Nanobody variants against the flagellar secretion chaperone FliS

Target, bacterial FliS: MLASDAYAQYNRNKILTASPAELTLMLYEGCIKFINIAIKATEDKDIQKANLNIQKAEKIIDEFRRTLDFKYPVAKDFDVVYEYVGRRLIEANISKEKEILEECATHMRTMRDAWKEVMRLAPHSDASGARRQA

Starting nanobody: EVQLVESGGGVVQPGGSLRLSCAASGFTLSDRLMYWYRQAAGIERELIAAIFLDVIIFYVDSVKGRFTISRDNSENTMYLQMNSLRAEDTGLYYCARPLSVLSSLGGRVNAIWGQGTLVTVSS

Predicted complex (target, then binder):
């Protein structure tokens, strides 16, 4: 087994310990990670890497928007943020302005931190996670 | 029309292996969060694995190390490789595309479901 295979296996084990409630947290962390990689790539003038990682972040935003449940009034508030971030990511992918990416990362950190607080406050077995702190 | 079709179930002895497939049509599977669920008789469906992009590969503890979720984007198909099967793995296995991430944590998740494929682990 190559060392790269062992490292990949280690990373999969880390992911495998996540609870279902942490799936949403993993999506926020992934989005922030891709934006940060795109910021660094933009600073390095690596346009292909910036494009790729902005597009990955956009896919995560799209998944959040597609899976909002509008029975809950807070979903409209989340959709406002996701619509804005999605649009600004498209703009950043065209302009390559890292300041736009930094703004997007800030919004997504705010959403991630709100979700972490919901997870901390929710009863252990509350798998719904429906209570959102916008 | 969006459809999910599971296949690959069957009867296997304890310790055996099966590979389940979930063929998707009407959408690009690699763009979406996708789940595997299972349902034993008399029990609500339980999430067992999930995959999304290169950021999520998730397994519940009861299948960790034995099951592997993967996908083939050129075939628009998701897989579940099940090794070291046990009697308690017996059940109807479903793939699912969640319609709400927040409500997908319970057995009554709002999702597009396949018809399921039966796995029986018996000696």

The site was a mostly helical surface of FliS, where hydrophobic Leu23, Leu27, Phe34 and Ile60 lay alongside charged Lys56, Lys59, Glu63 and Arg66. The nanobody met it with all three CDR loops and some framework. Residues are numbered sequentially along each chain, not by an antibody scheme. All structures and effects on binding described here were computed, and none was measured at the bench.

1. The bottom line on R32N was poorer predicted binding than the start. In CDR1, Arg32 had formed a salt bridge with target Glu63 and rested against target Arg66 despite their like charges. The asparagine variant could not be placed reliably, but a short, neutral side chain would have given up that bridge, a plausible cause.

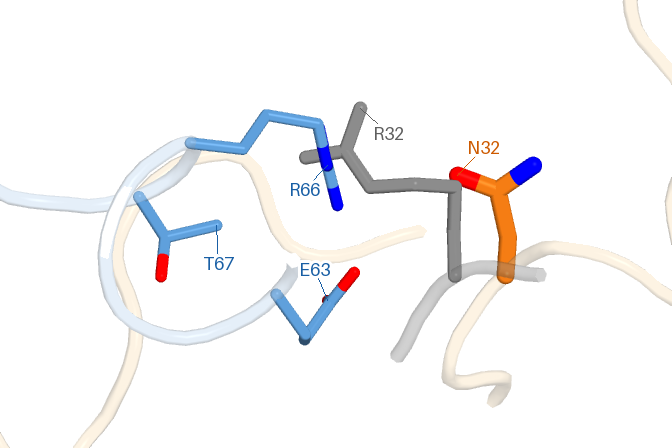
R32N beside target Glu63, Arg66 and Thr67, with the old side chain gray, the new one orange and target residues blue. Each close-up shows one of several predicted models, with close polar atoms joined by dashes; some don't hold up in repeat predictions, and the text doesn't count them.

2. The effect of D31K was to reduce predicted engagement relative to the start. Asp31 of CDR1 had only grazed target Lys59, Glu63 and Arg66, and the lysine variant gave no dependable structure. Reversing the charge near two basic target residues may have introduced repulsion.

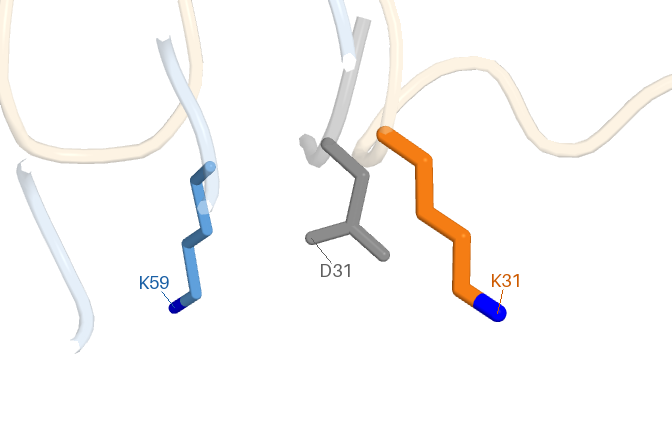
D31K shown with target Lys59.

3. Against the start, still the best design so far, D54F was predicted to make a poorer binder. Asp54 in CDR2 had made a salt bridge with target Lys56, which phenylalanine cannot do. The variant's placement was uncertain, but leaving that lysine without an acidic partner was a likely cost.

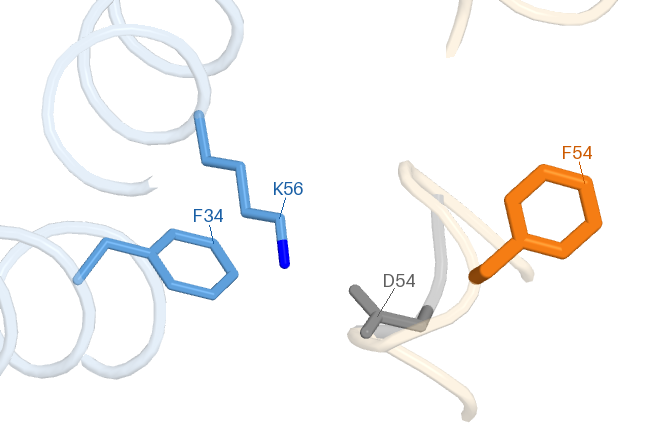
D54F shown with target Phe34 and Lys56.

4. Per the model, binding moved downward after Y59K, so the start was retained. Tyr59 of CDR2 had no consistent contact with FliS, and the lysine variant settled into no trustworthy pose. The contacts did not explain this loss.

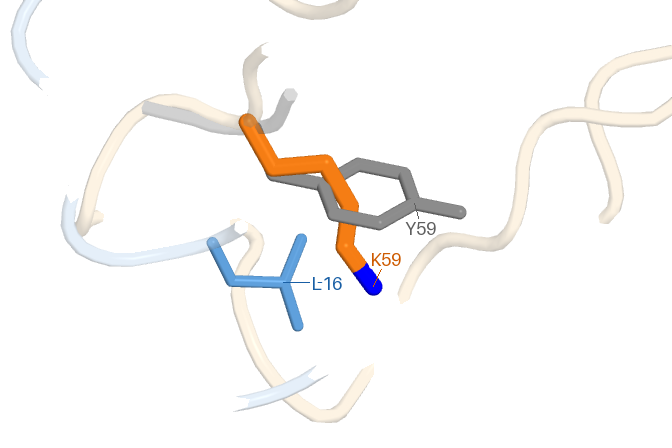
Y59K shown with target Leu16, the variant laid onto the earlier design's pose.

5. With I57Y in place, the nanobody was predicted roughly to match the start, and the edit was not kept. Ile57 in CDR2 had made no lasting contact, while the tyrosine brushed target Met26. The pose shifted and binder Val101 lost its packing against target Thr67, so a small gain and a small loss may have cancelled.

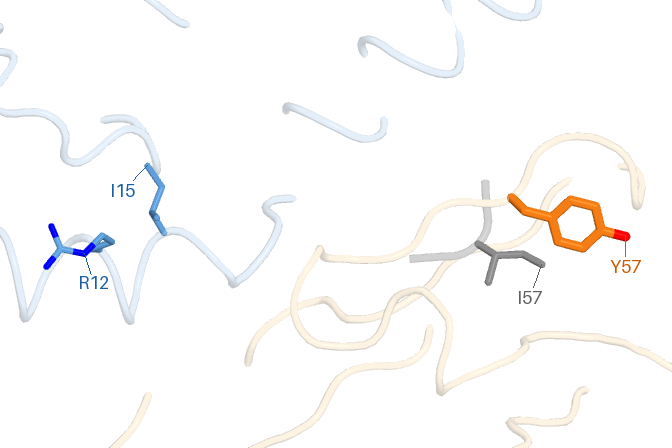
I57Y shown with target Arg12 and Ile15.

6. For F58Y, the bottom line was improved predicted binding, and this became the best design so far. Phe58 in CDR2 had lain against target Ser19 and Leu23, whereas Tyr58 met target Pro20 in a shifted pose. Tyrosine kept the aromatic ring and added a hydroxyl, which may have better suited this edge of the hydrophobic surface.

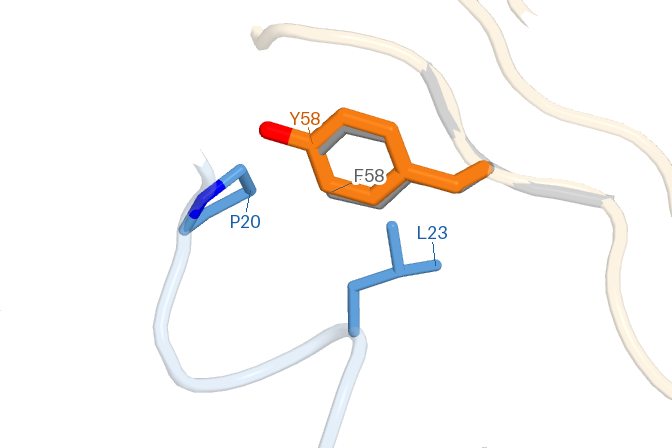
F58Y shown with target Pro20 and Leu23, the old binder laid onto the new pose.

7. V55E raised predicted engagement above the best design so far and was carried forward. Val55 in CDR2 had leaned on target Phe34. Glutamate preserved that contact and added salt bridges to target Lys33 and Lys56. Binder Leu53 also gained packing against Lys56, while binder Asp54 lost its bridge to that lysine and binder Ser100 lost a hydrogen bond to the target Thr67 backbone. Glutamate probably fitted because its methylenes could cover the ring while its carboxylate reached the lysines.

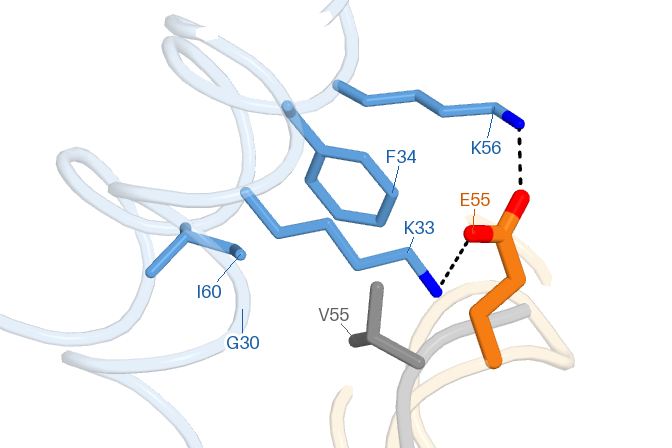
V55E shown with target Lys33, Phe34 and Lys56.

8. Against the best design so far, R108Q+A111S was predicted to leave binding about the same, and it was dropped. In CDR3, Arg108 had skimmed target Ile15 and Leu16, and glutamine made similarly faint contact with Leu16 and Thr17. Neither alanine nor serine at 111 engaged FliS steadily, so little seemed to be at stake in this pose.

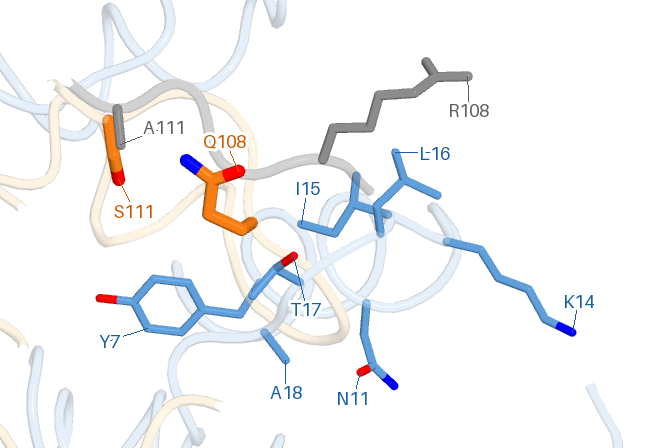
R108Q+A111S shown with target residues including Ile15, Leu16 and Thr17.

9. Modelled binding moved neither up nor down after N110D, and the best design so far stood. Asn110 in CDR3 had lacked a regular partner, and in a shifted pose the aspartate just reached target Lys14. The charges were complementary, but the encounter was presumably too glancing to matter.

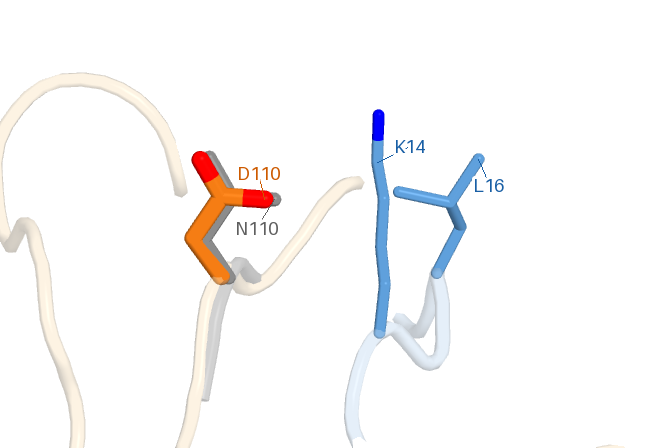
N110D shown with target Lys14 and Leu16, the old binder laid onto the new pose.

10. With L105M+G107K in CDR3, the nanobody was expected to bind about as well as the best design so far, and neither edit was kept. Leu105 had no persistent contact at this stage, whereas methionine formed a main-chain hydrogen bond with the backbone of target Ile15. Gly107 had lightly touched target Ile15, Leu16 and Thr17, and lysine did no more with Thr17 and Ala18. The added hydrogen bond thus came with no evident net benefit.

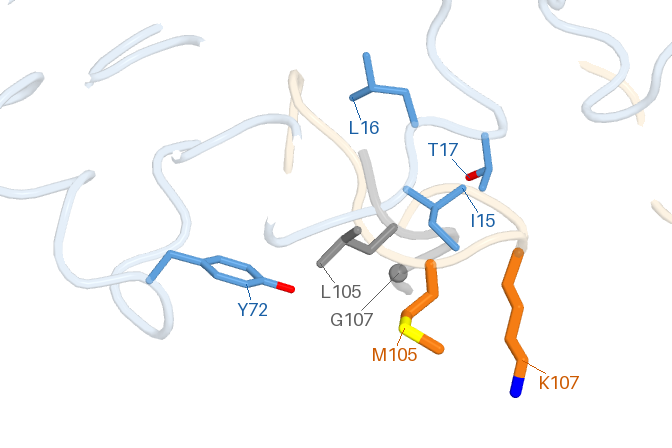
L105M+G107K shown with target Ile15, Leu16, Thr17 and Tyr72.

11. The verdict on I56L was essentially unaffected predicted binding, so isoleucine stayed. This CDR2 residue had nestled against target Met26, Leu27 and Ile60. Leucine kept Met26 and Ile60 but exchanged Leu27 for Gly30, and binder Tyr58 lost its packing against Met26. The patch apparently accepted either shape of aliphatic side chain.

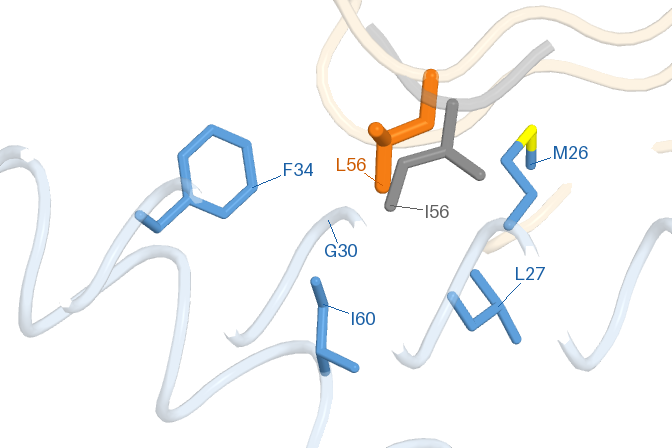
I56L shown with target Met26, Leu27, Gly30 and Ile60.

12. S103A+V109E left predicted engagement comparable to the best design so far and was set aside. In CDR3, Ser103 had grazed target Tyr72, and alanine grazed target Thr17 instead. Val109 had rested on Thr17, but glutamate found no stable partner as the pose shifted. That valine contact seemed dispensable here, although the paired edit could have masked a cost.

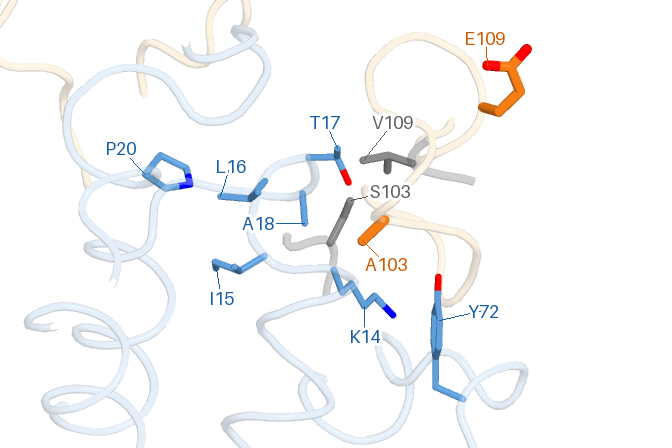
S103A+V109E shown with target residues including Thr17, Pro20 and Tyr72.

13. Against the best design so far, G106F was predicted to make a far better binder, and it was kept. Gly106 in CDR3 had scarcely reached target Leu16, whereas phenylalanine packed against target Tyr72. The pose shifted, adding packing of binder Arg32 against target Glu63 and of binder Leu47 and Tyr58 against target Leu23, while binder Leu53 lost target Ile60. The new aromatic contact may have anchored CDR3 and seated the wider interface, and replacing a flexible glycine could also have steadied the loop.

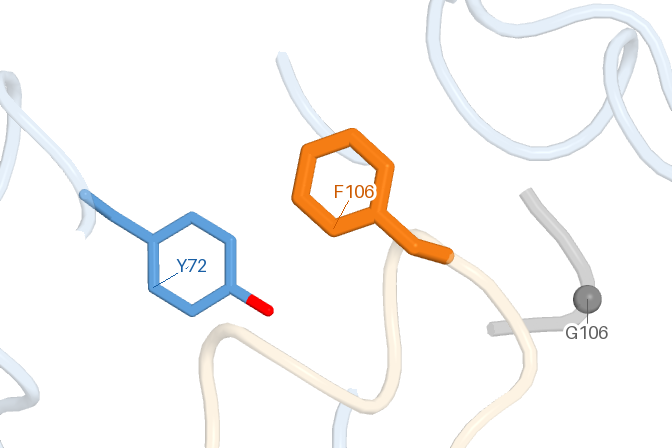
G106F shown with target Tyr72, the old binder laid onto the new pose.

14. Per the model, binding moved upward after D31E+N110D, and both edits were carried forward. Asp31 had by now formed a backbone hydrogen bond to target Arg66, while glutamate only brushed Glu63 and Arg66. Asn110 had skimmed target Asp69, and aspartate put a like charge beside it. Neither local change explained the gain, but in the framework Leu47 acquired a backbone hydrogen bond to target Thr17, and binder Val60 packed against the same threonine. N110D alone had been neutral, though before G106F shifted the pose, so neither edit could take the credit.

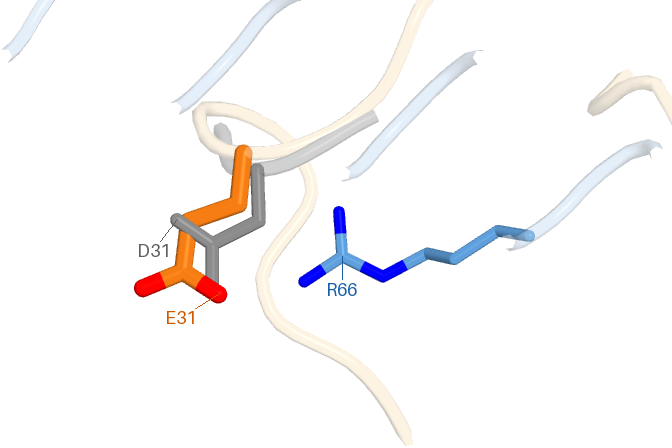
D31E shown with target Arg66.

15. With L33N in place, the nanobody was predicted to fall far short of the best design so far. Leu33 in CDR1 had lain against target Glu63, and the asparagine variant could not be positioned with confidence. A smaller, polar side chain probably failed to supply the packing this spot needed, and leucine stayed.

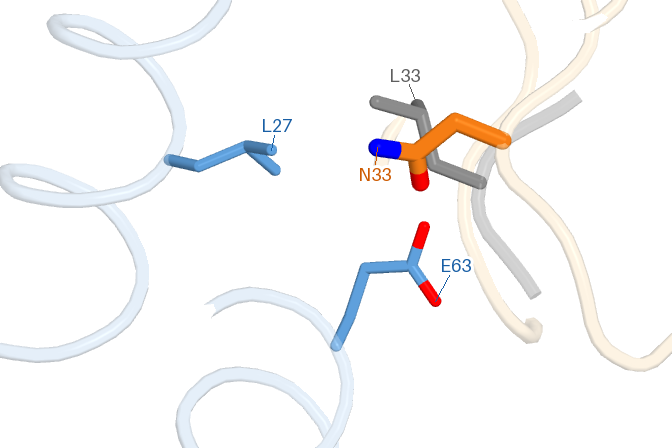
L33N shown with target Leu27 and Glu63.

16. The bottom line on R32Y was far poorer predicted binding, and arginine was retained. Tyrosine still lay against target Arg66 but lost arginine's packing and salt bridge with target Glu63. Binder Leu105 gained contact with target Trp115, yet binder Glu46 lost its packing against target Thr17, and binder Leu47 and Tyr58 lost hydrogen bonds to Thr17 and the Ala18 backbone, respectively. Together with R32N, this suggested that pairing with Glu63 mattered more than relieving the like charge near Arg66.

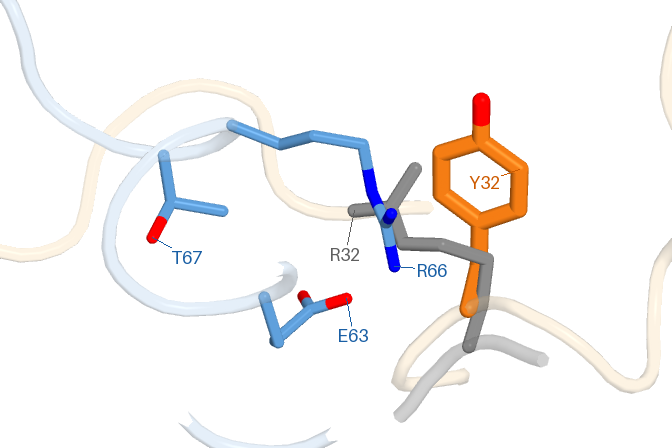
R32Y shown with target Glu63, Arg66 and Thr67.

The best design overall carried D31E+V55E+F58Y+G106F+N110D. It was predicted to bind far better than the start, with a confidently modelled interface.

Final nanobody: EVQLVESGGGVVQPGGSLRLSCAASGFTLSERLMYWYRQAAGIERELIAAIFLDEIIYYVDSVKGRFTISRDNSENTMYLQMNSLRAEDTGLYYCARPLSVLSSLFGRVDAIWGQGTLVTVSS

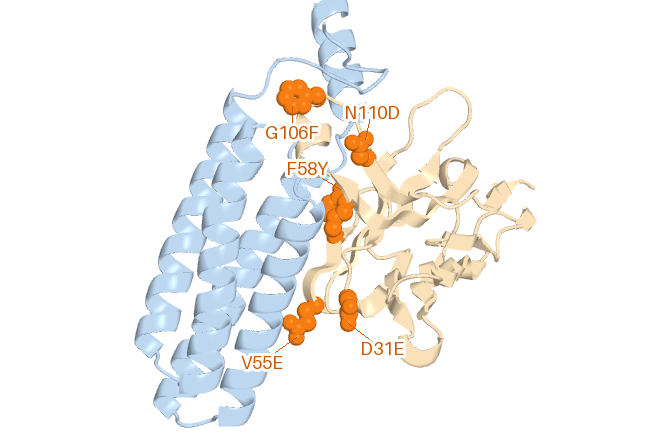
The whole final complex, with FliS pale blue, the nanobody pale orange and side chains that differ from the start as orange spheres.

The predictions favored a binder that combined hydrophobic packing with well-placed charges. In CDR1 they favored arginine at 32, paired with target Glu63, and leucine at 33 beside it. In CDR2 they favored glutamate at 55, spanning target Phe34 and Lys56, and tyrosine at 58, which in the final model packed against target Leu23 and Met26 and hydrogen-bonded to Thr17 and the Ala18 backbone. Either isoleucine or leucine served at 56. In CDR3, the largest predicted gain came with phenylalanine at 106 against target Tyr72. Binder Leu47, Phe52, Val101 and Leu102 supplied further hydrophobic contact, although they were never varied.

The predictions disfavored asparagine or tyrosine at binder position 32, asparagine at 33, lysine at 31 or 59, and phenylalanine at 54 when that removed the acidic partner of target Lys56. Edits that merely traded one glancing contact for another generally left predicted binding where it was.